# Editing a minibinder against UPF0102 protein QJU93_02380

The target was the UPF0102 protein QJU93_02380 from Pasteurellaceae.

Target sequence: MRKQGTVFEDKARIFLEENGLELVATNQTFKCGELDLVMKQGSTTVFVEVRQRKNANFGSAVESIGYTKQKKWLAAANLWLAQQGLSLDNADCRFDVVAFEGQNDPIWIQNFLD

Starting minibinder: DREELARLKARAAEILAEFGDLIDDETRARMREKARRLSDGPTPEGLIRFVHALRRARVRALAAQ

This is the structural model for those sequences.
Amino acid sequence: MRKQGTVFEDKARIFLEENGLELVATNQTFKCGELDLVMKQGSTTVFVEVRQRKNANFGSAVESIGYTKQKKWLAAANLWLAQQGLSLDNADCRFDVVAFEGQNDPIWIQNFLD
Amino acid sequence: DREELARLKARAAEILAEFGDLIDDETRARMREKARRLSDGPTPEGLIRFVHALRRARVRALAAQ
Repeated sequence: MRKQGTVFEDKARIFLEENGLELVATNQTFKCGELDLVMKQGSTTVFVEVRQRKNANFGSAVESIGYTKQKKWLAAANLWLAQQGLSLDNADCRFDVVAFEGQNDPIWIQNFLD
Repeated sequence: DREELARLKARAAEILAEFGDLIDDETRARMREKARRLSDGPTPEGLIRFVHALRRARVRALAAQ
């Protein structure tokens, strides 16, 4: 049974698949952090953070992801890559955000950590 | 936390020394500007992002060989 929070993760997955990405894994949980979606675009692994806001007052769902979250996100990605025999130093990967604001189509920020 | 940031700075320097000339001119200019802005007001968030940007640029440069 899927958790309630995965509704937006499912929406993000479908949106990304419509844009040519392929699903690799969901809801990867480690002690150090979590990965919402792991996708693939060609040979590139795409780690996707899914975010939601009720409305866009004074800011967006893509407001700065803080130091703690970025550290955990990178650490979780590195552990996931280690299961593939890779690391952040040698893997072809990137970090994207998919954000939902109200009823509109999602906002997709590619290479958010670049 | 402070030791981690020092390690990240050292890693950035290693990448630049090893592959700085292999990175295309546009990417190099972007990395220099990021480094310049970071030197004015370094933050842990900015440094983590800078190291990641360098790692990614290195992987792409090696793949272009």

Every structure and outcome here came from prediction, with no affinity ever measured.

## Helix 3 along the target surface

The first mutant combined p.Ile48Phe, p.Ala53Met and p.Val59His in binder helix 3, and our model suggested that it hindered recognition relative to the template (the best design so far, here the starting one). Ile48 had rested against target Tyr67 and Lys71, Ala53 had grazed target Asp114, and Val59 had met the target loop at Asn90 and Asp92. The mutant could not be placed reliably, so no single edit could be blamed.

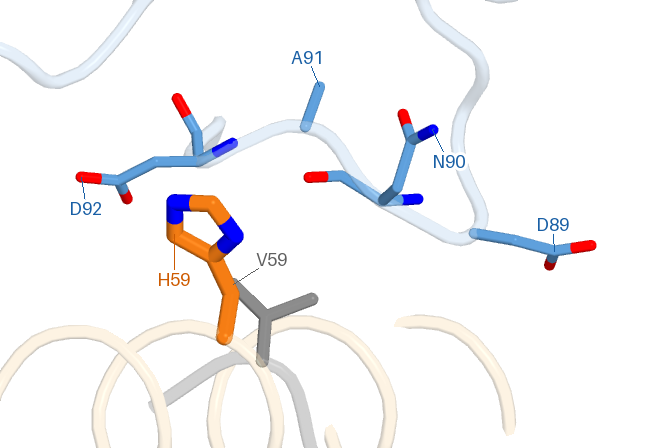
The p.Val59His edit beside target Asp89 to Asp92, with the old side chain in gray, the new one in orange and target residues in blue. Only one of the repeated predictions is pictured each time, with dashes for its possible hydrogen bonds; a bond that most other predictions lack is treated as absent in the text.

The p.Pro44Phe and p.Val59Asn mutant was predicted to bind less strongly than the template. Pro44 had leaned on target Tyr67, at the opposite end of the helix from Val59, and the new contacts were uncertain. Both polar replacements of Val59 had now fared badly, which might reflect a preference for a nonpolar group, though neither was tested alone.

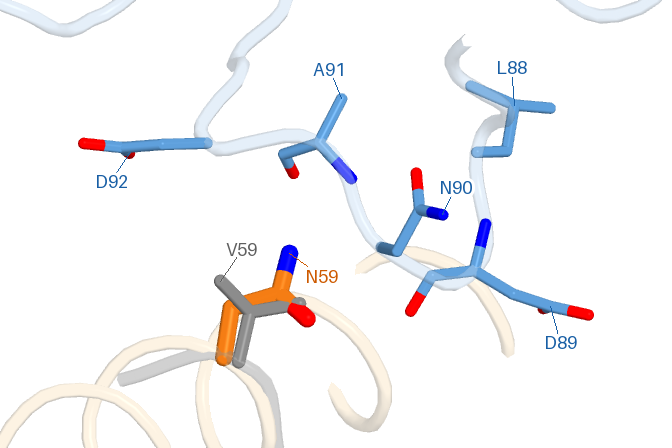
The p.Val59Asn edit overlaid on the template's pose, beside target Leu88 to Asp92.

## The start of helix 1

Together, p.Asp1Ala and p.Glu4Arg weakened predicted binding. The binder's terminal Asp1 had no lasting partner, but Glu4 in helix 1 had formed a salt bridge with target Lys71. Arginine would put like charges together there, a plausible cost, although no dependable complex emerged to show it.

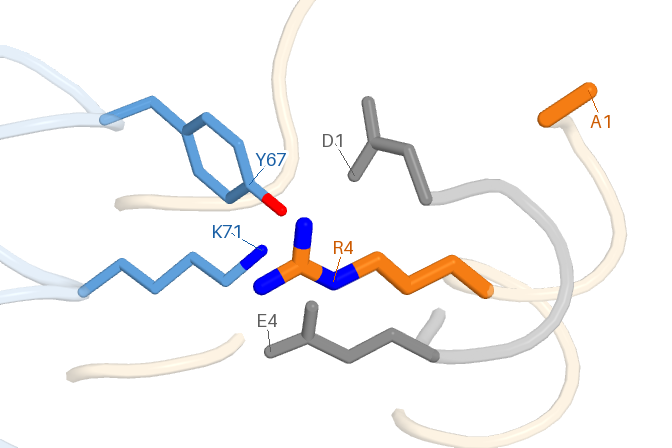
The p.Glu4Arg and p.Asp1Ala edits overlaid on the template's pose, with target Tyr67 and Lys71.

Honestly, the p.Asp1Asn and p.Glu4Trp mutant looked like a step backward in the prediction. Its placement was unclear, but tryptophan cannot pair with target Lys71 as a carboxylate does. Both mutants at these positions removed the same acids, so lost negative charge was the simplest shared explanation.

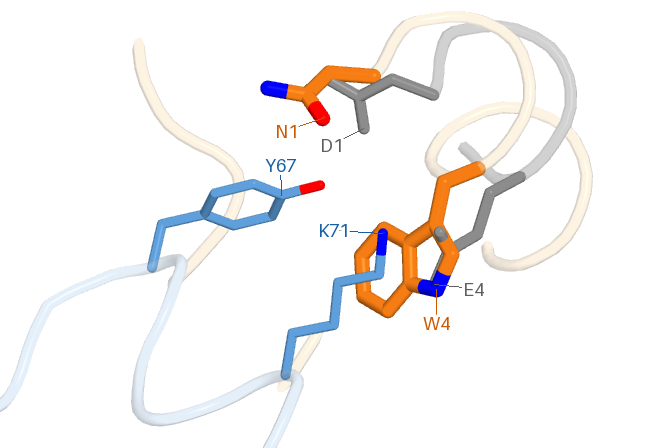
The p.Glu4Trp and p.Asp1Asn edits, with target Tyr67 and Lys71.

## The hydrophobic patch and neighbouring loops

The computed effect of p.Leu5Tyr with p.His52Phe, judged against the template, was an improvement. Binder position 5, in helix 1, made no persistent target contact before or after. In the middle of helix 3, His52 had lain against target Phe95 and Leu113; phenylalanine kept these and also reached target Leu74. A wholly nonpolar ring probably suited this greasy patch better than imidazole, though the edits were not separated.

Nearby, binder Arg55 traded its salt bridge with target Asp89 for packing and gained a hydrogen bond to the backbone of target Leu88. Binder Glu45 gained one to the backbone of target Tyr67, while binder Arg49 left target Gln70. This mutant became the template.

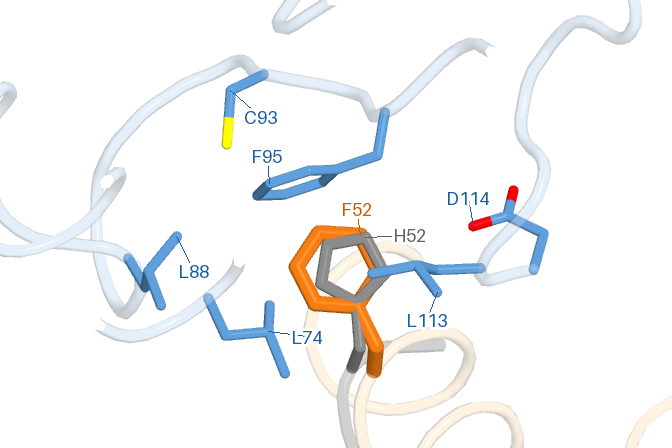
The p.His52Phe edit among target Leu74, Phe95 and Leu113.

Our model suggested that p.Phe52Arg with p.Ala63Arg greatly hindered recognition. Ala63, near the end of helix 3, had no regular partner, whereas Phe52 had covered target Leu74, Phe95 and Leu113. No convincing complex formed, and I suspected the cost of burying a charge among those hydrophobic side chains.

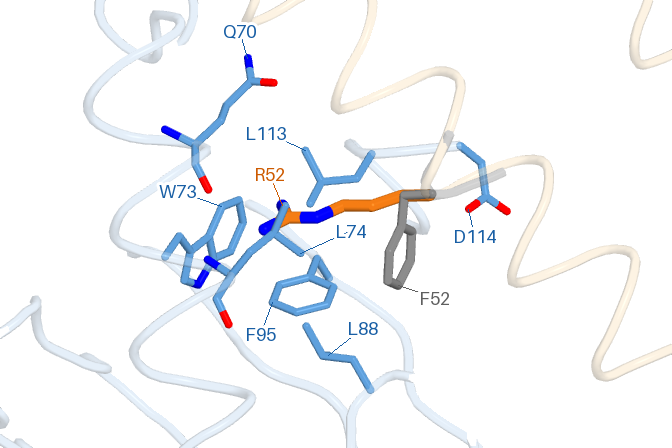
The p.Phe52Arg edit overlaid on the template's pose, near target Leu74, Phe95 and Leu113.

The p.Arg55Glu and p.Arg56Leu mutant was expected to bind far less strongly than the template. Arg55 had lain along target Leu88 and Asp89, hydrogen bonding to the target backbone at Leu88 and Ala91. Arg56 had rested on target Arg94, hydrogen bonded to target Asn111 and the Cys93 backbone, and formed a salt bridge with target Asp114. The new arrangement was unresolved, but neither replacement side chain can donate those bonds, and glutamate would face an acidic loop.

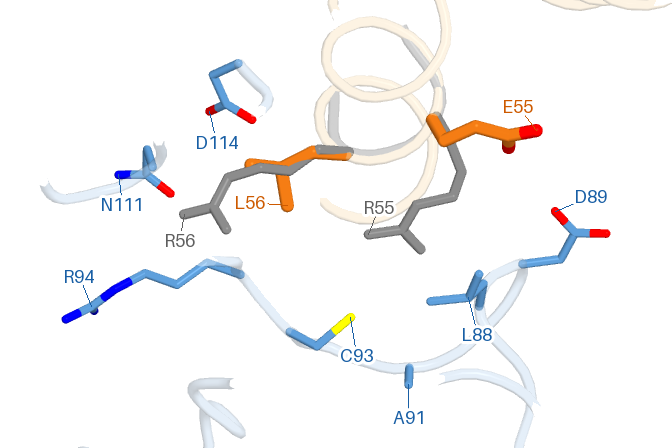
The p.Arg55Glu and p.Arg56Leu edits overlaid on the template's pose, with target Asp89, Arg94, Asn111 and Asp114.

Combining p.Asp1Leu and p.Arg55Leu sharply weakened modelled binding. Asp1 had only brushed target Lys71, so losing Arg55's hydrogen bonds to the target loop seemed the likelier cause. Leucine keeps some hydrocarbon bulk but has no polar tip, and the mutant found no trustworthy position even with Arg56 intact.

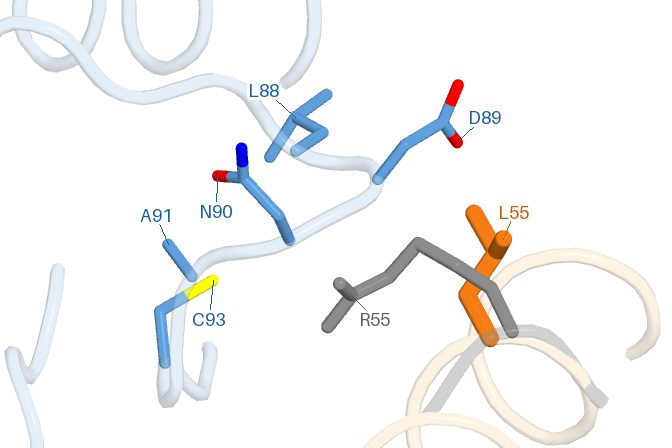
The p.Arg55Leu edit overlaid on the template's pose, beside target Leu88 to Ala91.

Frankly, the p.Phe52Ile and p.Ala53Phe mutant looked like a large step backward in the model. Phe52 had filled the target's hydrophobic patch, and Ala53 had sat against target Asp114. Isoleucine is also nonpolar, so hydrophobicity at binder position 52 was no guarantee. Without a reliable structure, I could not separate its altered shape from the added bulk next door.

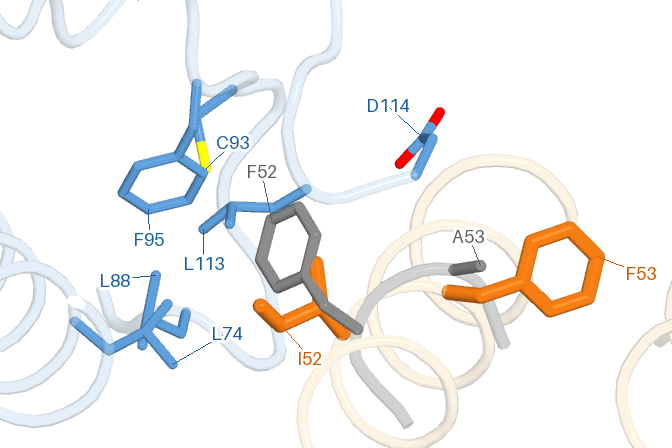
The p.Phe52Ile and p.Ala53Phe edits, with target Leu74, Phe95, Leu113 and Asp114.

## Helix 3 between the target's helix and loops

The predicted effect of p.Pro44Trp with p.Arg58Tyr was a large reduction in binding. Pro44 had touched target Tyr67, while Arg58 had held target Asp89 through a salt bridge and a backbone hydrogen bond. Tyrosine gives up the charge and tryptophan might crowd the other end, but the complex was too uncertain to distinguish these possibilities.

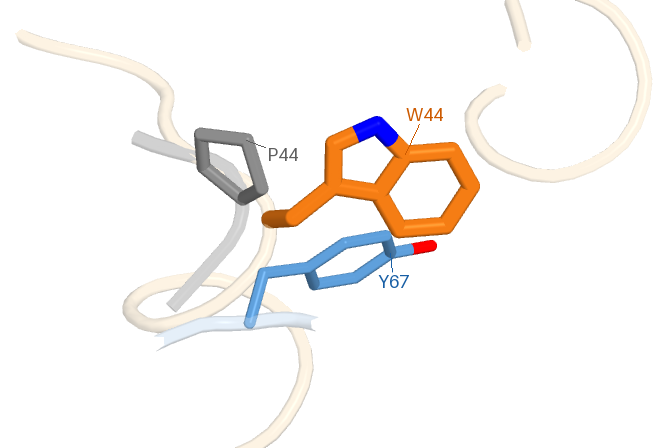
The p.Pro44Trp edit overlaid on the template's pose, beside target Tyr67.

Our model suggested that p.Arg55Phe with p.Arg56Gly severely hindered recognition. The arginines had bonded to the target at Leu88, Ala91, Cys93, Asn111 and Asp114, and no clear binding mode replaced that network. Neither new residue has a polar side chain, and glycine may also have loosened the helix.

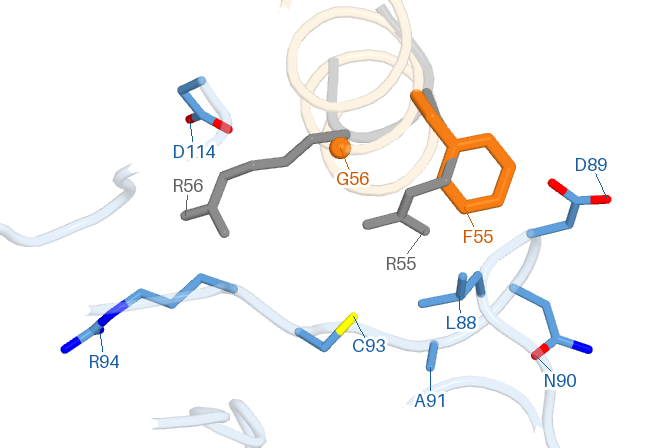
The p.Arg55Phe and p.Arg56Gly edits overlaid on the template's pose, with target Leu88, Asp89, Cys93 and Asp114.

The mutant carrying p.Pro44Glu, p.Ile48Phe and p.Ala53Phe was predicted to bind more strongly than the template. Glu44 kept proline's contact with target Tyr67 and added a hydrogen bond to it. Where Ile48 had reached only target Tyr67, the broader Phe48 ring spread along the target helix over Tyr67, Gln70, Lys71 and Leu74. Phe53 lost alanine's contact with target Asp114. Binder Glu45 switched its hydrogen bond to target Gln70, binder Arg49 bonded to the backbone of target Asp114, and binder Arg55 recovered its salt bridge with target Asp89 while releasing target Ala91.

Better coverage of the target helix seemed the likeliest benefit. Still, both phenylalanine edits had appeared in losing mutants, so context apparently mattered. All three edits passed into the template.

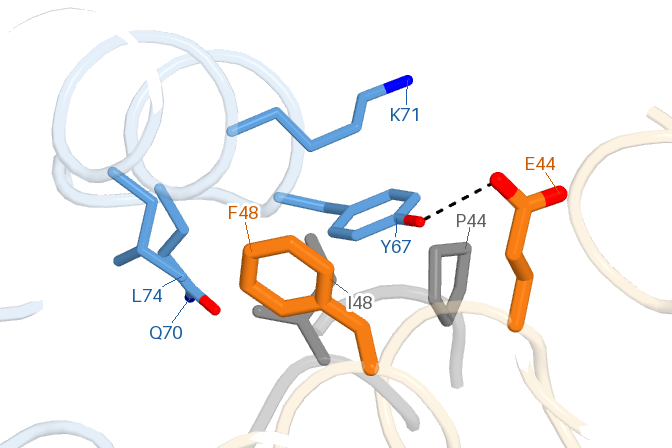
The p.Ile48Phe and p.Pro44Glu edits, with target Tyr67, Gln70, Lys71 and Leu74.

Together, p.Phe52Val and p.Ala63Arg strengthened computed binding. In this template Phe52 had touched target Phe95 and Leu113; the smaller valine met target Leu74 and Leu113 instead. Arg63 reached target Asp92, which alanine had not, placing a basic side chain against the acidic loop, though without a salt bridge. Binder Arg56 settled against target Arg94, and binder Arg49 lost its bond to target Asp114.

Both edits were carried forward. Arg63's presence here made Arg52 the likelier culprit in their earlier pairing. The contacts did not explain why valine succeeded where isoleucine had failed, though the surrounding residues differed.

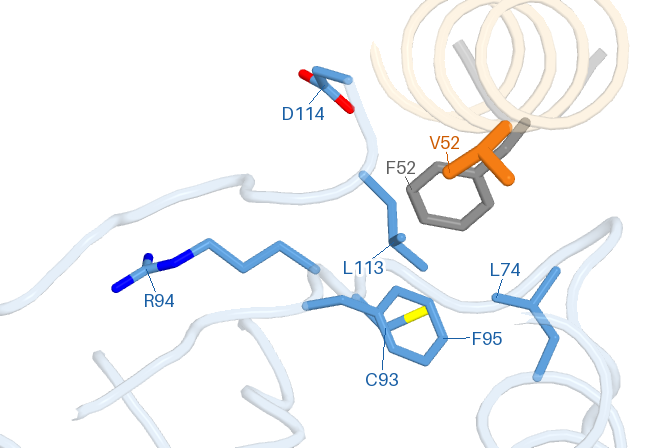
The p.Phe52Val edit among target Leu74, Phe95 and Leu113.

## The binder's arginines and the target loops

Honestly, the p.Arg49Glu and p.Arg55Glu mutant looked like a major setback for predicted binding. Arg49 had hydrogen bonded to the backbone of target Phe112 and lain against target Leu113, while Arg55 had paired with target Asp89. The mutant's position was indeterminate, but glutamates could supply neither polar interaction and would probably be repelled by nearby target acids.

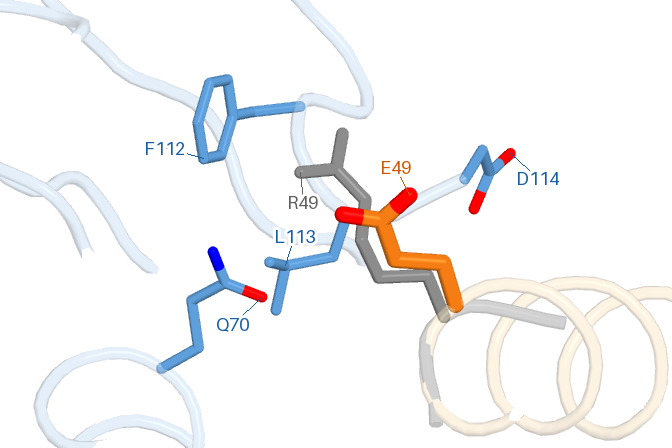
The p.Arg49Glu edit overlaid on the template's pose, with target Gln70 and Phe112 to Asp114.

Judged against the template, the modelled effect of p.Arg49Ser with p.Phe53Tyr was a steep reduction in binding. Ser49 merely skimmed target Gln70, abandoning target Phe112 and Leu113. Phe53 had scarcely met target Asp114, and Tyr53 found no stable partner. Binder Glu45, Phe48 and Val59 also lost contacts with target Gln70, Leu74 and Asp92, respectively. Gains elsewhere, including a salt bridge from binder Arg60 to target Asp114, did not compensate. Serine was probably too short to replace arginine.

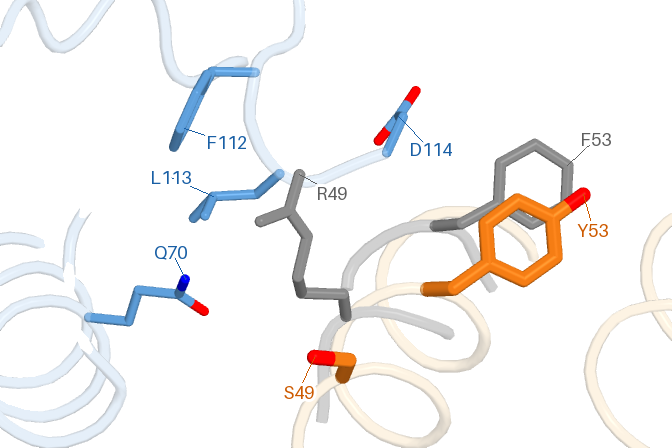
The p.Arg49Ser and p.Phe53Tyr edits, with target Gln70 and Phe112 to Asp114.

Our model suggested that p.Arg30Asn with p.Arg55Trp greatly hindered recognition. Arg30, in binder helix 2, had made only glancing contact with target Asp114, whereas Arg55 had held the salt bridge to target Asp89. No credible complex emerged, but losing that charge pair seemed the more probable cause.

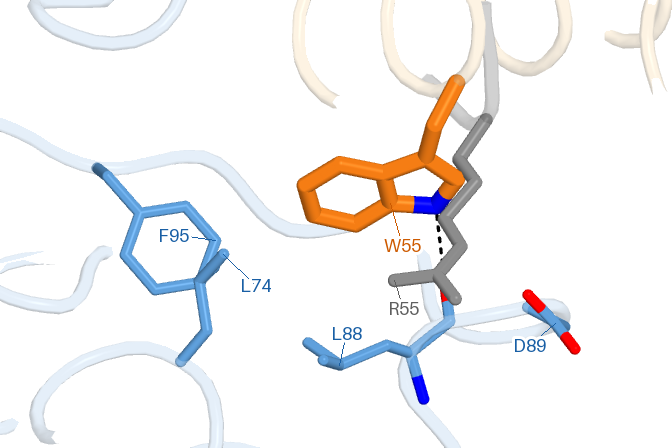
The p.Arg55Trp edit, with target Leu74, Leu88, Asp89 and Phe95.

## The whole interface

The best design carried p.Leu5Tyr, p.Pro44Glu, p.Ile48Phe, p.His52Val, p.Ala53Phe and p.Ala63Arg. It was predicted to bind far better than the starting design, with a confidently modelled interface.

Final sequence: DREEYARLKARAAEILAEFGDLIDDETRARMREKARRLSDGPTEEGLFRFVVFLRRARVRALRAQ

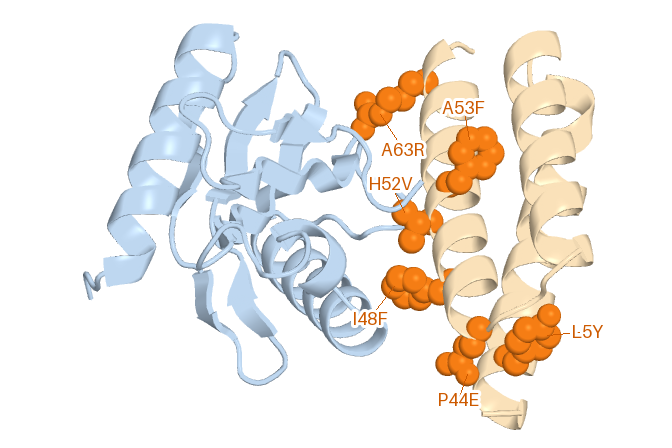
The final complex, with the target in pale blue, the binder in pale orange and side chains that differ from the start as orange spheres.

The predictions favored a binder whose helix 3 offered a nonpolar centre with polar flanks, although every mutant combined edits and individual preferences remained inferences. At the centre, they favored aromatic Phe48 against the target helix, paired with compact Val52 against target Leu74 and Leu113. At one end, binder Glu44 and Glu45 supplied hydrogen bonds to target Tyr67 and Gln70. At the other, binder Val59 and Arg63 lay against the target loop around Asp92.

They also favored keeping the binder's long, basic hydrogen bond donors: Arg49 for the backbone of target Phe112, Arg56 for target Asn111, and Arg55 and Arg58 for target Asp89, which the unedited binder Arg11 also engaged. Every mutant that replaced Arg55 was predicted to be far worse. The changes to avoid were removing these arginines or reversing their charge, putting a charge at binder position 52 and, more tentatively, making position 59 polar or stripping the acids from the binder's N-terminal end.